The target is the chemotaxis protein CheY from Aquisphaera.

Target sequence: MSKTVVHADDSAAVRHWVSQQLGEMDLKVLSVPDGEAALRLLRDAPCDLLLTDLEMPNLDGLALVAAVRGLPSRRFMPVLVLSSHQPDEFEPHRRQGVTGWMVKPIDPEHLRRWIRRVLAG

Starting minibinder: ESEIVGESFVERMMNALEDASPEELLQMLDSLWAMIEMMDFSEEVKRRFREKLQAVKEEAKGLGEEEAEALLRQEIREVLRLMRRHYEERARQ

In silico complex, binder last:
């Protein structure tokens, strides 16, 4: 059974780019335009990995991660932040719940390799 | 730089470990996988972690529920302790 990735980013170009990088992997990628849409999806659908940008309207990526950790079935699932900012630009309490962080620009081979390794189980 | 993001999550998992459900233990394995890839370890060390976590996951499939939980909890605790030590050593540098 294919693993499911939810990808939240307010840029259609980034959603398309990530979908292309993952396109030949045996994955189901569900792309959403903001954190509220991601949270609604994560309440009801299977998800093995969340990829999220930080700067999104309505519910930003760190707020999304905090909300996801409050969901009964998502307390410890893998979460990767894709951001133009370094993680040390944020106080530790703000980035709680994040399991991985990649700084843009994203090397597509690094992203694919990381996802492949994380989802190999 | 990306490895510093995981320190608080290690503590969250450690605090929940003894009361974690079987589903949560499996999620912890997946997230430890994710975090190890980001940490400042050699590729050899990362490979050893990957092999260990995969072997634990496979061994658990062949066990009864209570034995599987005990195995998962024991192995996750050991990995979390190693990761916490790594962060503590990095903080002293």
């Amino acid at each position: 059974m294919s693993k499911t990735v939810v990808h939240a980013d307010d840029s259609a170009a980034v959603r398309h780019w990530v979908s292309q990088q993952l396109g030949e992997m045996d994955l189901k990628v569900l792309s959403v335009p903001d954190g509220e849409a991601a949270l609604r999806l994560l309440r009801d659908a299977p998800c093995d990995l969340l990829l999220t940008d930080l700067e999104m309207p309505n519910l930003d990526g760190l707020a999304l991660v905090a909300a996801v950790r409050g969901l009964p079935s998502r307390r410890f699932m893998p979460v990767l932040v894709l951001s133009s900012h370094q993680p040390d630009e944020f106080e530790p309490h703000r980035r709680q719940g994040v399991t991985g962080w990649m700084v843009k620009p994203i090397d597509p081979e690094h992203l694919r390799r990381w996802i492949r390794r994380v989802l190999a189980g | 730089e990306s490895e510093i993001v995981g320190e608080s999550f290690v503590e969250r998992m450690m605090n929940a470990l003894e009361d974690a459900s079987p589903e949560e233990l499996l999620q912890m394995l997946d997230s430890l996988w994710a975090m190890i890839e980001m940490m400042d370890f050699s590729e050899e060390v990362k490979r050893r972690f990957r092999e260990k976590l995969q072997a634990v996951k496979e061994e658990a499939k062949g066990l009864g529920e209570e034995e599987a939980e005990a195995l998962l909890r024991q192995e996750i605790r050991e990995v979390l302790r190693l990761m916490r030590r790594h962060y503590e050593e990095r903080a002293r540098q």

Every structure and every effect on binding described here is computed, and none is measured.

In the first round, the W33H variant shows better predicted binding than the starting design. The binder's Trp33, in helix 2, lies against the target's Arg117 and Val118 and hydrogen-bonds to the Arg117 backbone. Histidine does the same with a smaller ring, while the binder's Glu37 loses touch with the target's Trp114. The contacts do not explain the gain, though the bulk of tryptophan appears unnecessary. This variant becomes the template, the design on which further changes are made.

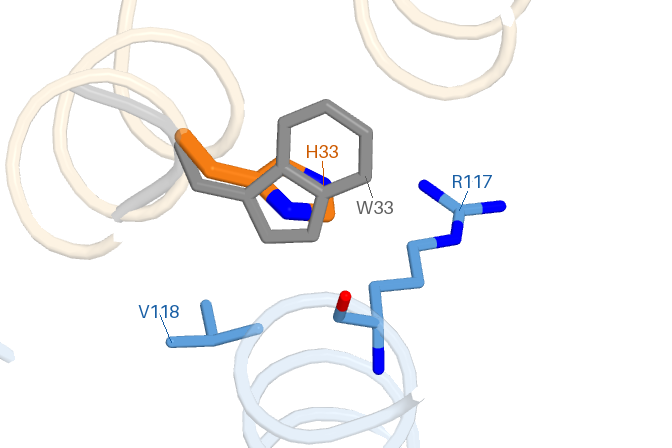
W33H beside the target's Arg117 and Val118, with the old side chain in gray, the new one in orange and target residues in blue. These views use one predicted model apiece and draw its polar contacts as dashes; the description keeps to bonds found in a majority of the models.

The S31E variant is predicted to be a far worse binder than the template. The binder's Ser31, also in helix 2, hydrogen-bonds to the backbone of the target's Phe76 and Met77. With glutamate, the complex cannot be modelled reliably. A small hydroxyl suits a close approach to this target loop, where a longer, charged side chain probably cannot fit. Serine stays.

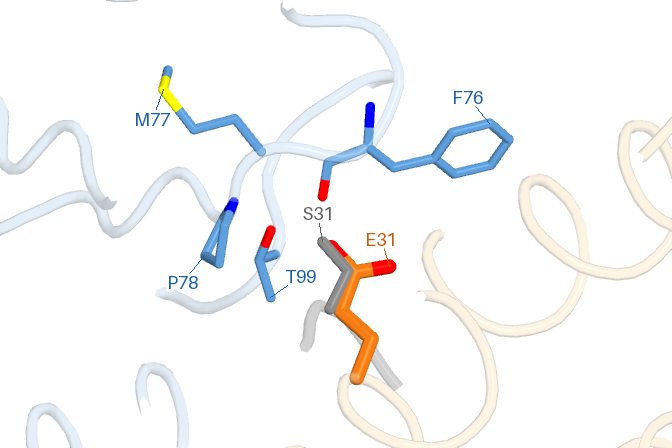
S31E with the target's Phe76, Met77, Pro78 and Thr99.

Predicted affinity following M13H/Q27L turns out much lower, and both changes are dropped. The binder's Met13, in helix 1, rests on the target's Phe76. Its Gln27, in helix 2, lies against the target's Phe76 and Met77 and hydrogen-bonds to their backbone and that of Ser73. The variant finds no convincing placement. Histidine makes a hydrophobic contact more polar and leucine cannot form the amide's bonds, so either could be responsible.

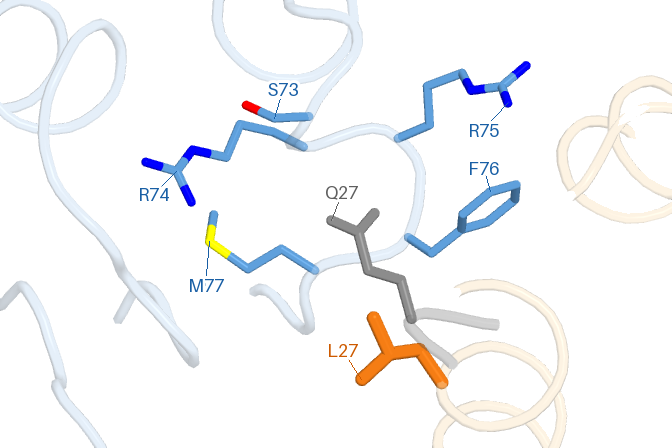
Q27L with the target's loop from Ser73 to Met77.

F9R likely makes the binder much looser than the template. In helix 1, the binder's Phe9 nestles among the target's Arg69, Phe76, Gly97 and Thr99. Arginine keeps the Gly97 contact and bonds to the target's Arg75 backbone, but gives up the remaining packing and brings a positive charge near Arg69. The binder also loses its Ser31 bond to the target's Met77 and its Glu43 salt bridge to the target's Arg117. Poorer packing and repulsion are plausible causes, and phenylalanine is retained.

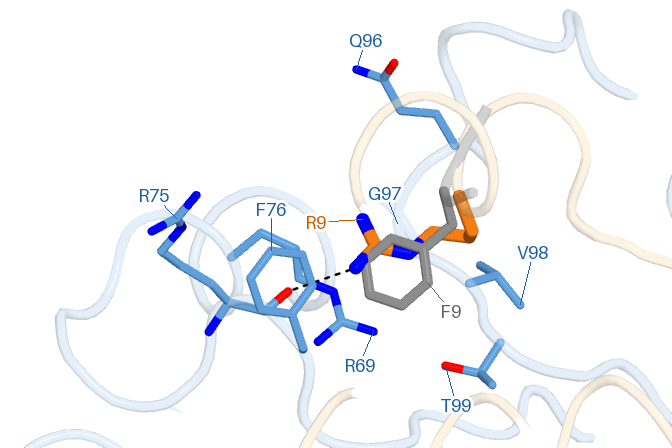
F9R among the target's Arg69, Arg75, Phe76, Gly97 and Thr99.

Introduced into the template, A34K greatly loosens predicted binding. The binder's Ala34, in helix 2, sits against the target's Trp114 and Val118, and its backbone hydrogen-bonds to Trp114. The lysine variant has no dependable bound structure. A methyl group lets a helix lie close to a hydrophobic surface, whereas lysine probably crowds it and forces a charge against it. Alanine remains.

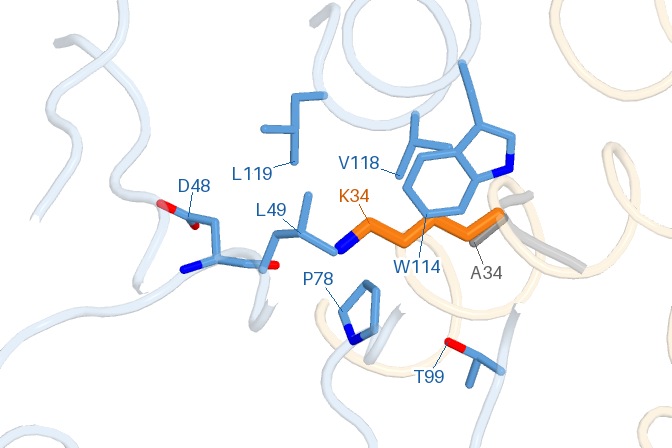
A34K laid onto the earlier design's pose, near the target's Pro78, Trp114, Val118 and Leu119.

Modelled engagement of the target by the S31D variant falls sharply, so the change is discarded. As with glutamate, no trustworthy complex emerges to compare with serine's bonds to the target's Phe76 and Met77. Aspartate is shorter, so length alone is unlikely to be the problem. Both acids lack serine's ability to donate a hydrogen bond, and both would be costly to bury against the backbone.

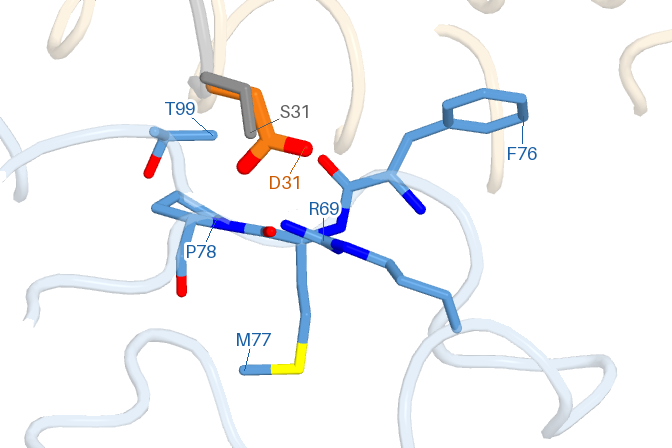
S31D laid onto the earlier design's pose, beside the target's Phe76, Met77 and Pro78.

The E24F variant shows far poorer predicted binding and is set aside. The binder's Glu24, near the start of helix 2, forms a salt bridge with the target's Arg75 and lies against both Arg75 and Phe76. With phenylalanine, the binder's position becomes uncertain. An aromatic ring might seem a good partner for Phe76, but it adds bulk and removes the charge pair, which probably matters more.

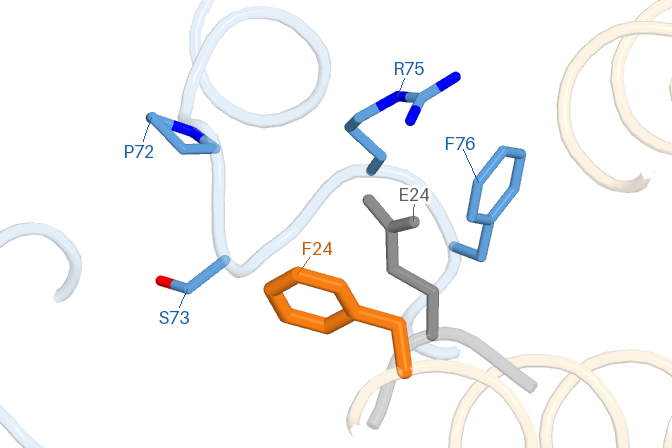
E24F laid onto the earlier design's pose, near the target's Pro72, Ser73, Arg75 and Phe76.

The E24D variant is expected to be a better binder than the template, and replaces it. Aspartate keeps the salt bridge to the target's Arg75 and the contact with Phe76, although it no longer packs along Arg75. Read alongside E24F, this suggests that negative charge is what the position needs. A shorter acid may supply it with less flexibility to give up on binding.

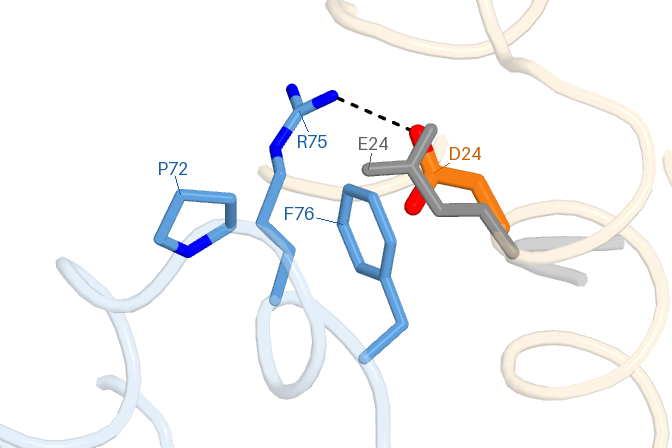
E24D with the target's Pro72, Arg75 and Phe76.

Computed affinity following Q27Y turns out far lower. The binder's glutamine, with its bonds to the backbone of the target's Ser73, Phe76 and Met77, gives way to a large rigid ring, and no reliable complex results. Tyrosine's hydroxyl probably cannot stand in for a slender amide that both donates and accepts hydrogen bonds. Glutamine stays, and this result makes it plausible that Q27L contributed to the earlier loss.

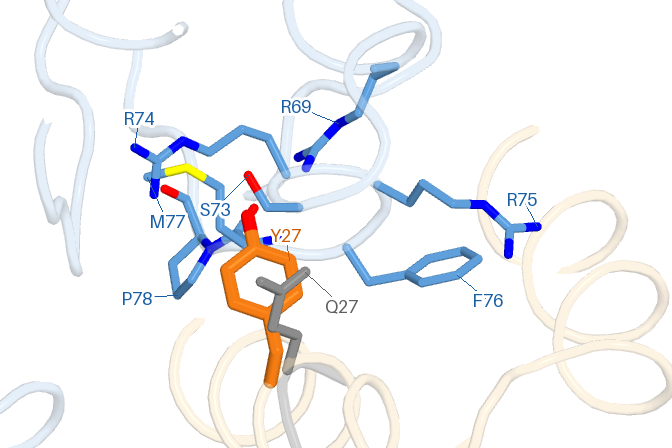
Q27Y laid onto the earlier design's pose, against the target's loop from Ser73 to Pro78.

K46A likely makes the binder looser than the template, so lysine is kept. The binder's Lys46, in helix 3, only grazes the target's Arg117, and alanine makes no lasting contact. The binder's Glu37 regains the target's Trp114, but the Glu43 salt bridge to the target's Arg117 and the Ser31 bond to the target's Met77 disappear. Lysine may help indirectly by positioning neighbouring side chains, since its own contact explains little.

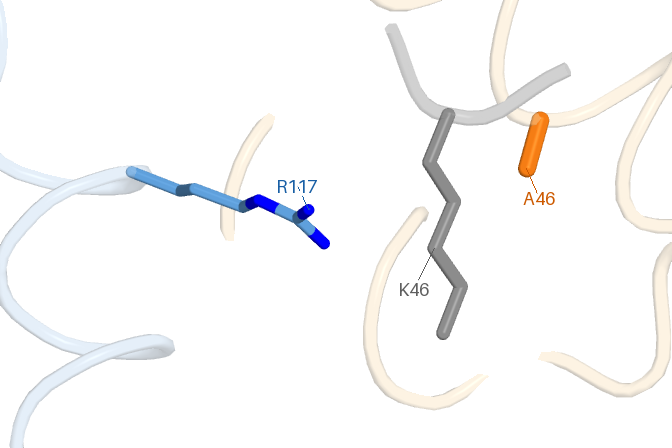
K46A near the target's Arg117.

Built into the template, M38I markedly loosens predicted binding and is not retained. The binder's Met38, late in helix 2, reaches the target's Gly100 and Met102 on a strand, as well as Trp114. Isoleucine merely brushes the target's Thr99, Gly100 and Trp114, and the same Ser31 and Glu43 interactions are lost again. Both residues are hydrophobic, so shape is the likely issue: isoleucine branches near the backbone and lacks methionine's flexible reach.

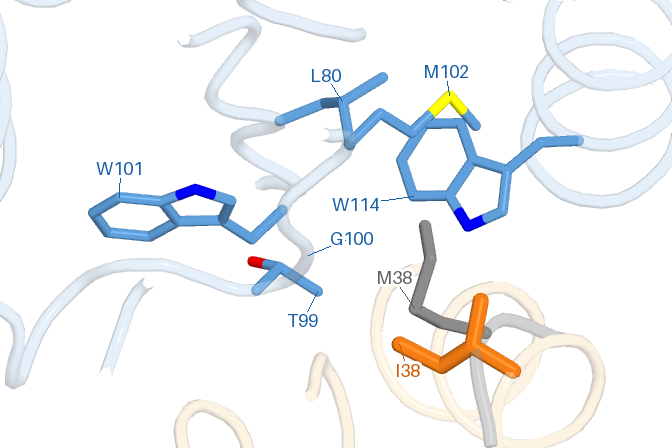
M38I with the target's Thr99, Gly100, Met102 and Trp114.

Predicted engagement of the target by the E23Y/H33V variant strengthens, making it the new template. In helix 2, the binder's Glu23 scarcely meets the target's Ser73, whereas tyrosine lies against it and hydrogen-bonds to its backbone. The binder's His33 by now only skims the target's Arg117 and Val118, and valine restores packing there with a compact hydrophobic group. The binder's Ser2 also gains a bond to the target's Trp101 backbone. Either change could account for the improvement.

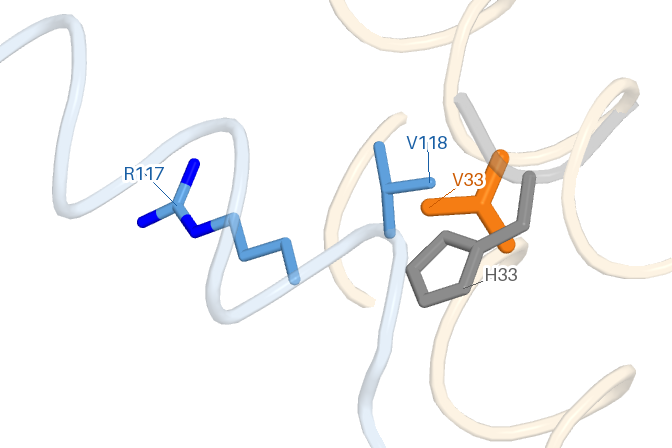
H33V beside the target's Arg117 and Val118.

The S8Y/Y23F variant shows essentially unchanged predicted binding, and the template stands. The binder's Ser8, in helix 1, hardly reaches the target's Gln96 and Gly97, while tyrosine settles against Pro92 and Gln96. At binder position 23, phenylalanine still touches the target's Ser73 but has no hydroxyl to bond with it. The binder also loses Ser2's bond to the target's Trp101 and Ile4's contact with the target's Asp88. Gains and losses may cancel, or each may matter little.

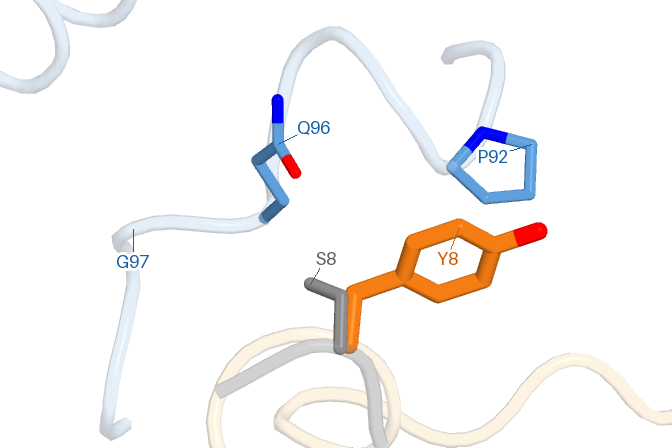
S8Y with the target's Pro92, Gln96 and Gly97.

The E37P variant is modelled as a far worse binder than the template. The binder's Glu37, in helix 2, lies along the target's Trp114 and Arg117 and forms a salt bridge with the arginine. With proline, no credible binding arrangement is found. Proline removes the charge and also tends to disrupt helices, so the loss could reflect either effect. Glutamate remains.

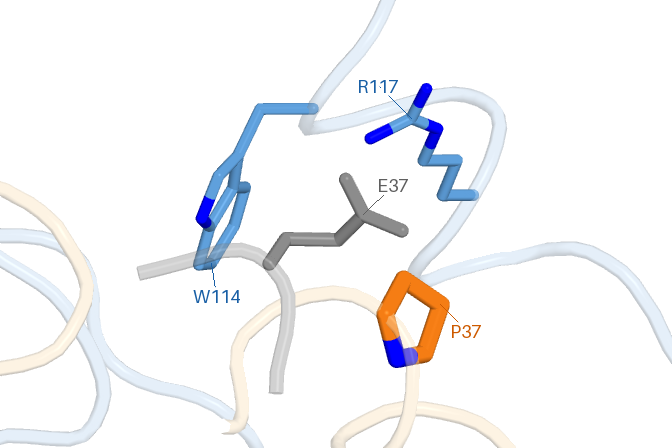
E37P with the target's Trp114 and Arg117.

Predicted affinity following S8Q/K57R turns out higher, and both changes enter the template. Glutamine at binder position 8 extends to the target's Pro92 and Gln96, as tyrosine did. In helix 3, the binder's Lys57 has only a glancing contact with the target's Ala120, whereas arginine rests on the terminal Gly121. The binder's Arg12 also comes to lie against the target's Arg69. Longer polar side chains seem to suit these exposed edges, but neither change can be credited alone.

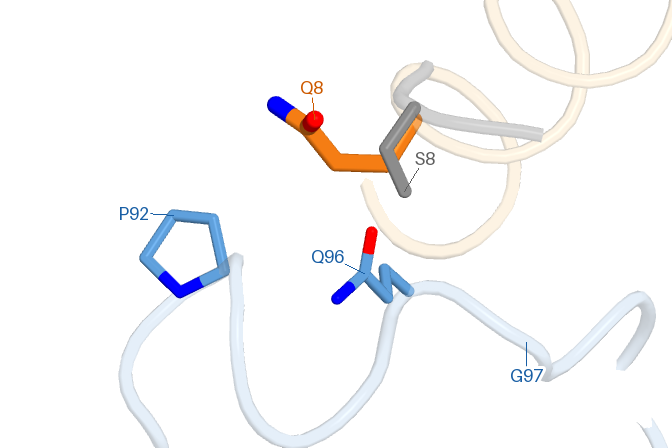
S8Q with the target's Pro92, Gln96 and Gly97.

S31P/E37R likely makes the binder far looser than the template, and neither change is kept. The binder's Ser31 now bonds only to the target's Phe76 backbone, and its Glu37 still pairs with the target's Arg117. The variant cannot be placed with confidence. Proline removes the hydroxyl and may bend helix 2, while arginine would turn an attraction into a repulsion. Either might be enough.

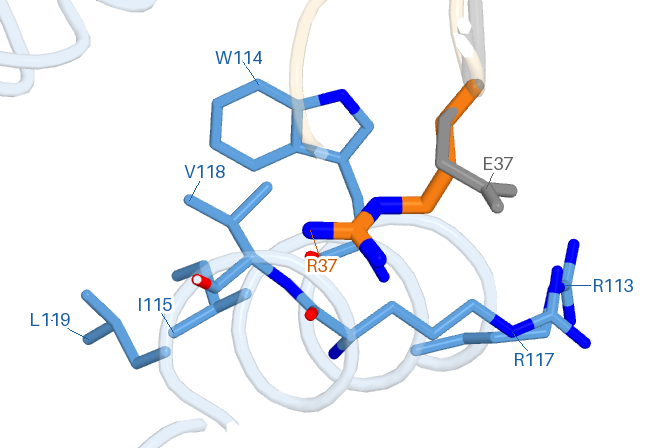
E37R laid onto the earlier design's pose, near the target's Arg113, Trp114, Arg117 and Val118.

Introduced into the current template, F9R again greatly loosens predicted binding. This time no reliable complex replaces the one in which the binder's Phe9 sits among the target's Arg69, Phe76, Gly97 and Thr99. The gains made elsewhere do not compensate, which supports the idea that this site needs an uncharged, hydrophobic side chain. Phenylalanine stays.

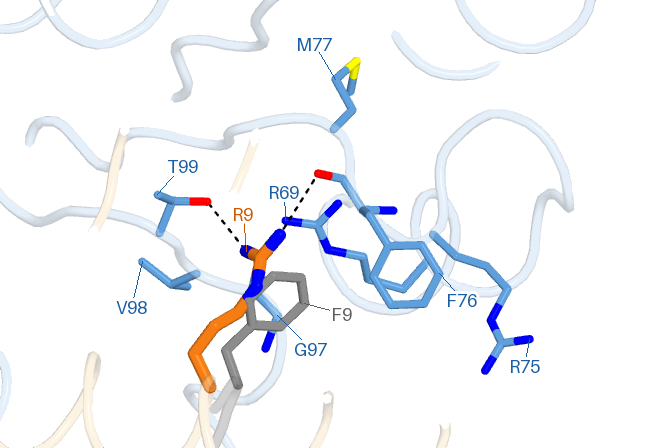
F9R with the target's Arg69, Phe76, Gly97 and Thr99.

The best design overall is the template reached with S8Q/K57R, which differs from the start by S8Q/E23Y/E24D/W33V/K57R. It is predicted to bind far better than the starting design, and its interface is modelled with confidence.

Final sequence: ESEIVGEQFVERMMNALEDASPYDLLQMLDSLVAMIEMMDFSEEVKRRFREKLQAVREEAKGLGEEEAEALLRQEIREVLRLMRRHYEERARQ

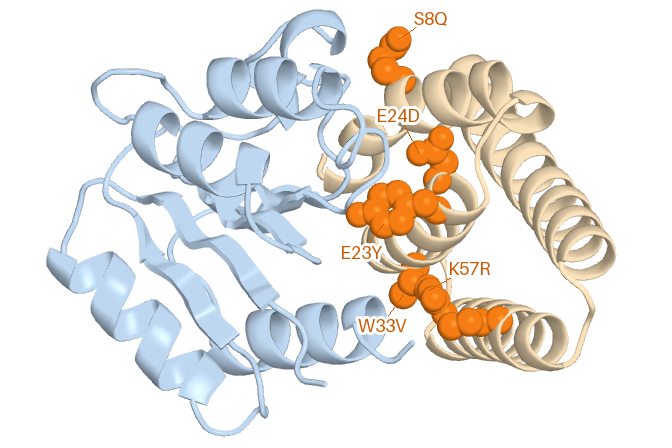
The whole final complex, with the target in pale blue, the binder in pale orange and the side chains that differ from the start as orange spheres.

Against this target, the predictions favor a closely fitted hydrophobic centre. The binder's Phe9 supplies a ring beside the target's Phe76, which is also covered by binder residues Met13, Ala16 and Met28. Near the target's Trp114, they favor a small residue at binder position 34 and a long, flexible hydrophobic one at 38. The backbone of the target's Ser73 to Met77 loop is best met by neutral hydrogen-bonding groups, the binder's Gln27 and Ser31. The target's Arg75 and Arg117 call for acids: a short one at binder position 24 for the former, and glutamates at 37 and 43 for the latter.

The edges appear more forgiving. The predictions favor something smaller than tryptophan at binder position 33 and keeping Lys46, while Gln8, Tyr23, Val33 and Arg57 are supported only as members of paired changes. They argue against charge at binder positions 9, 31 and 34, aromatic bulk at 24 and 27, isoleucine at 38, and proline within helix 2.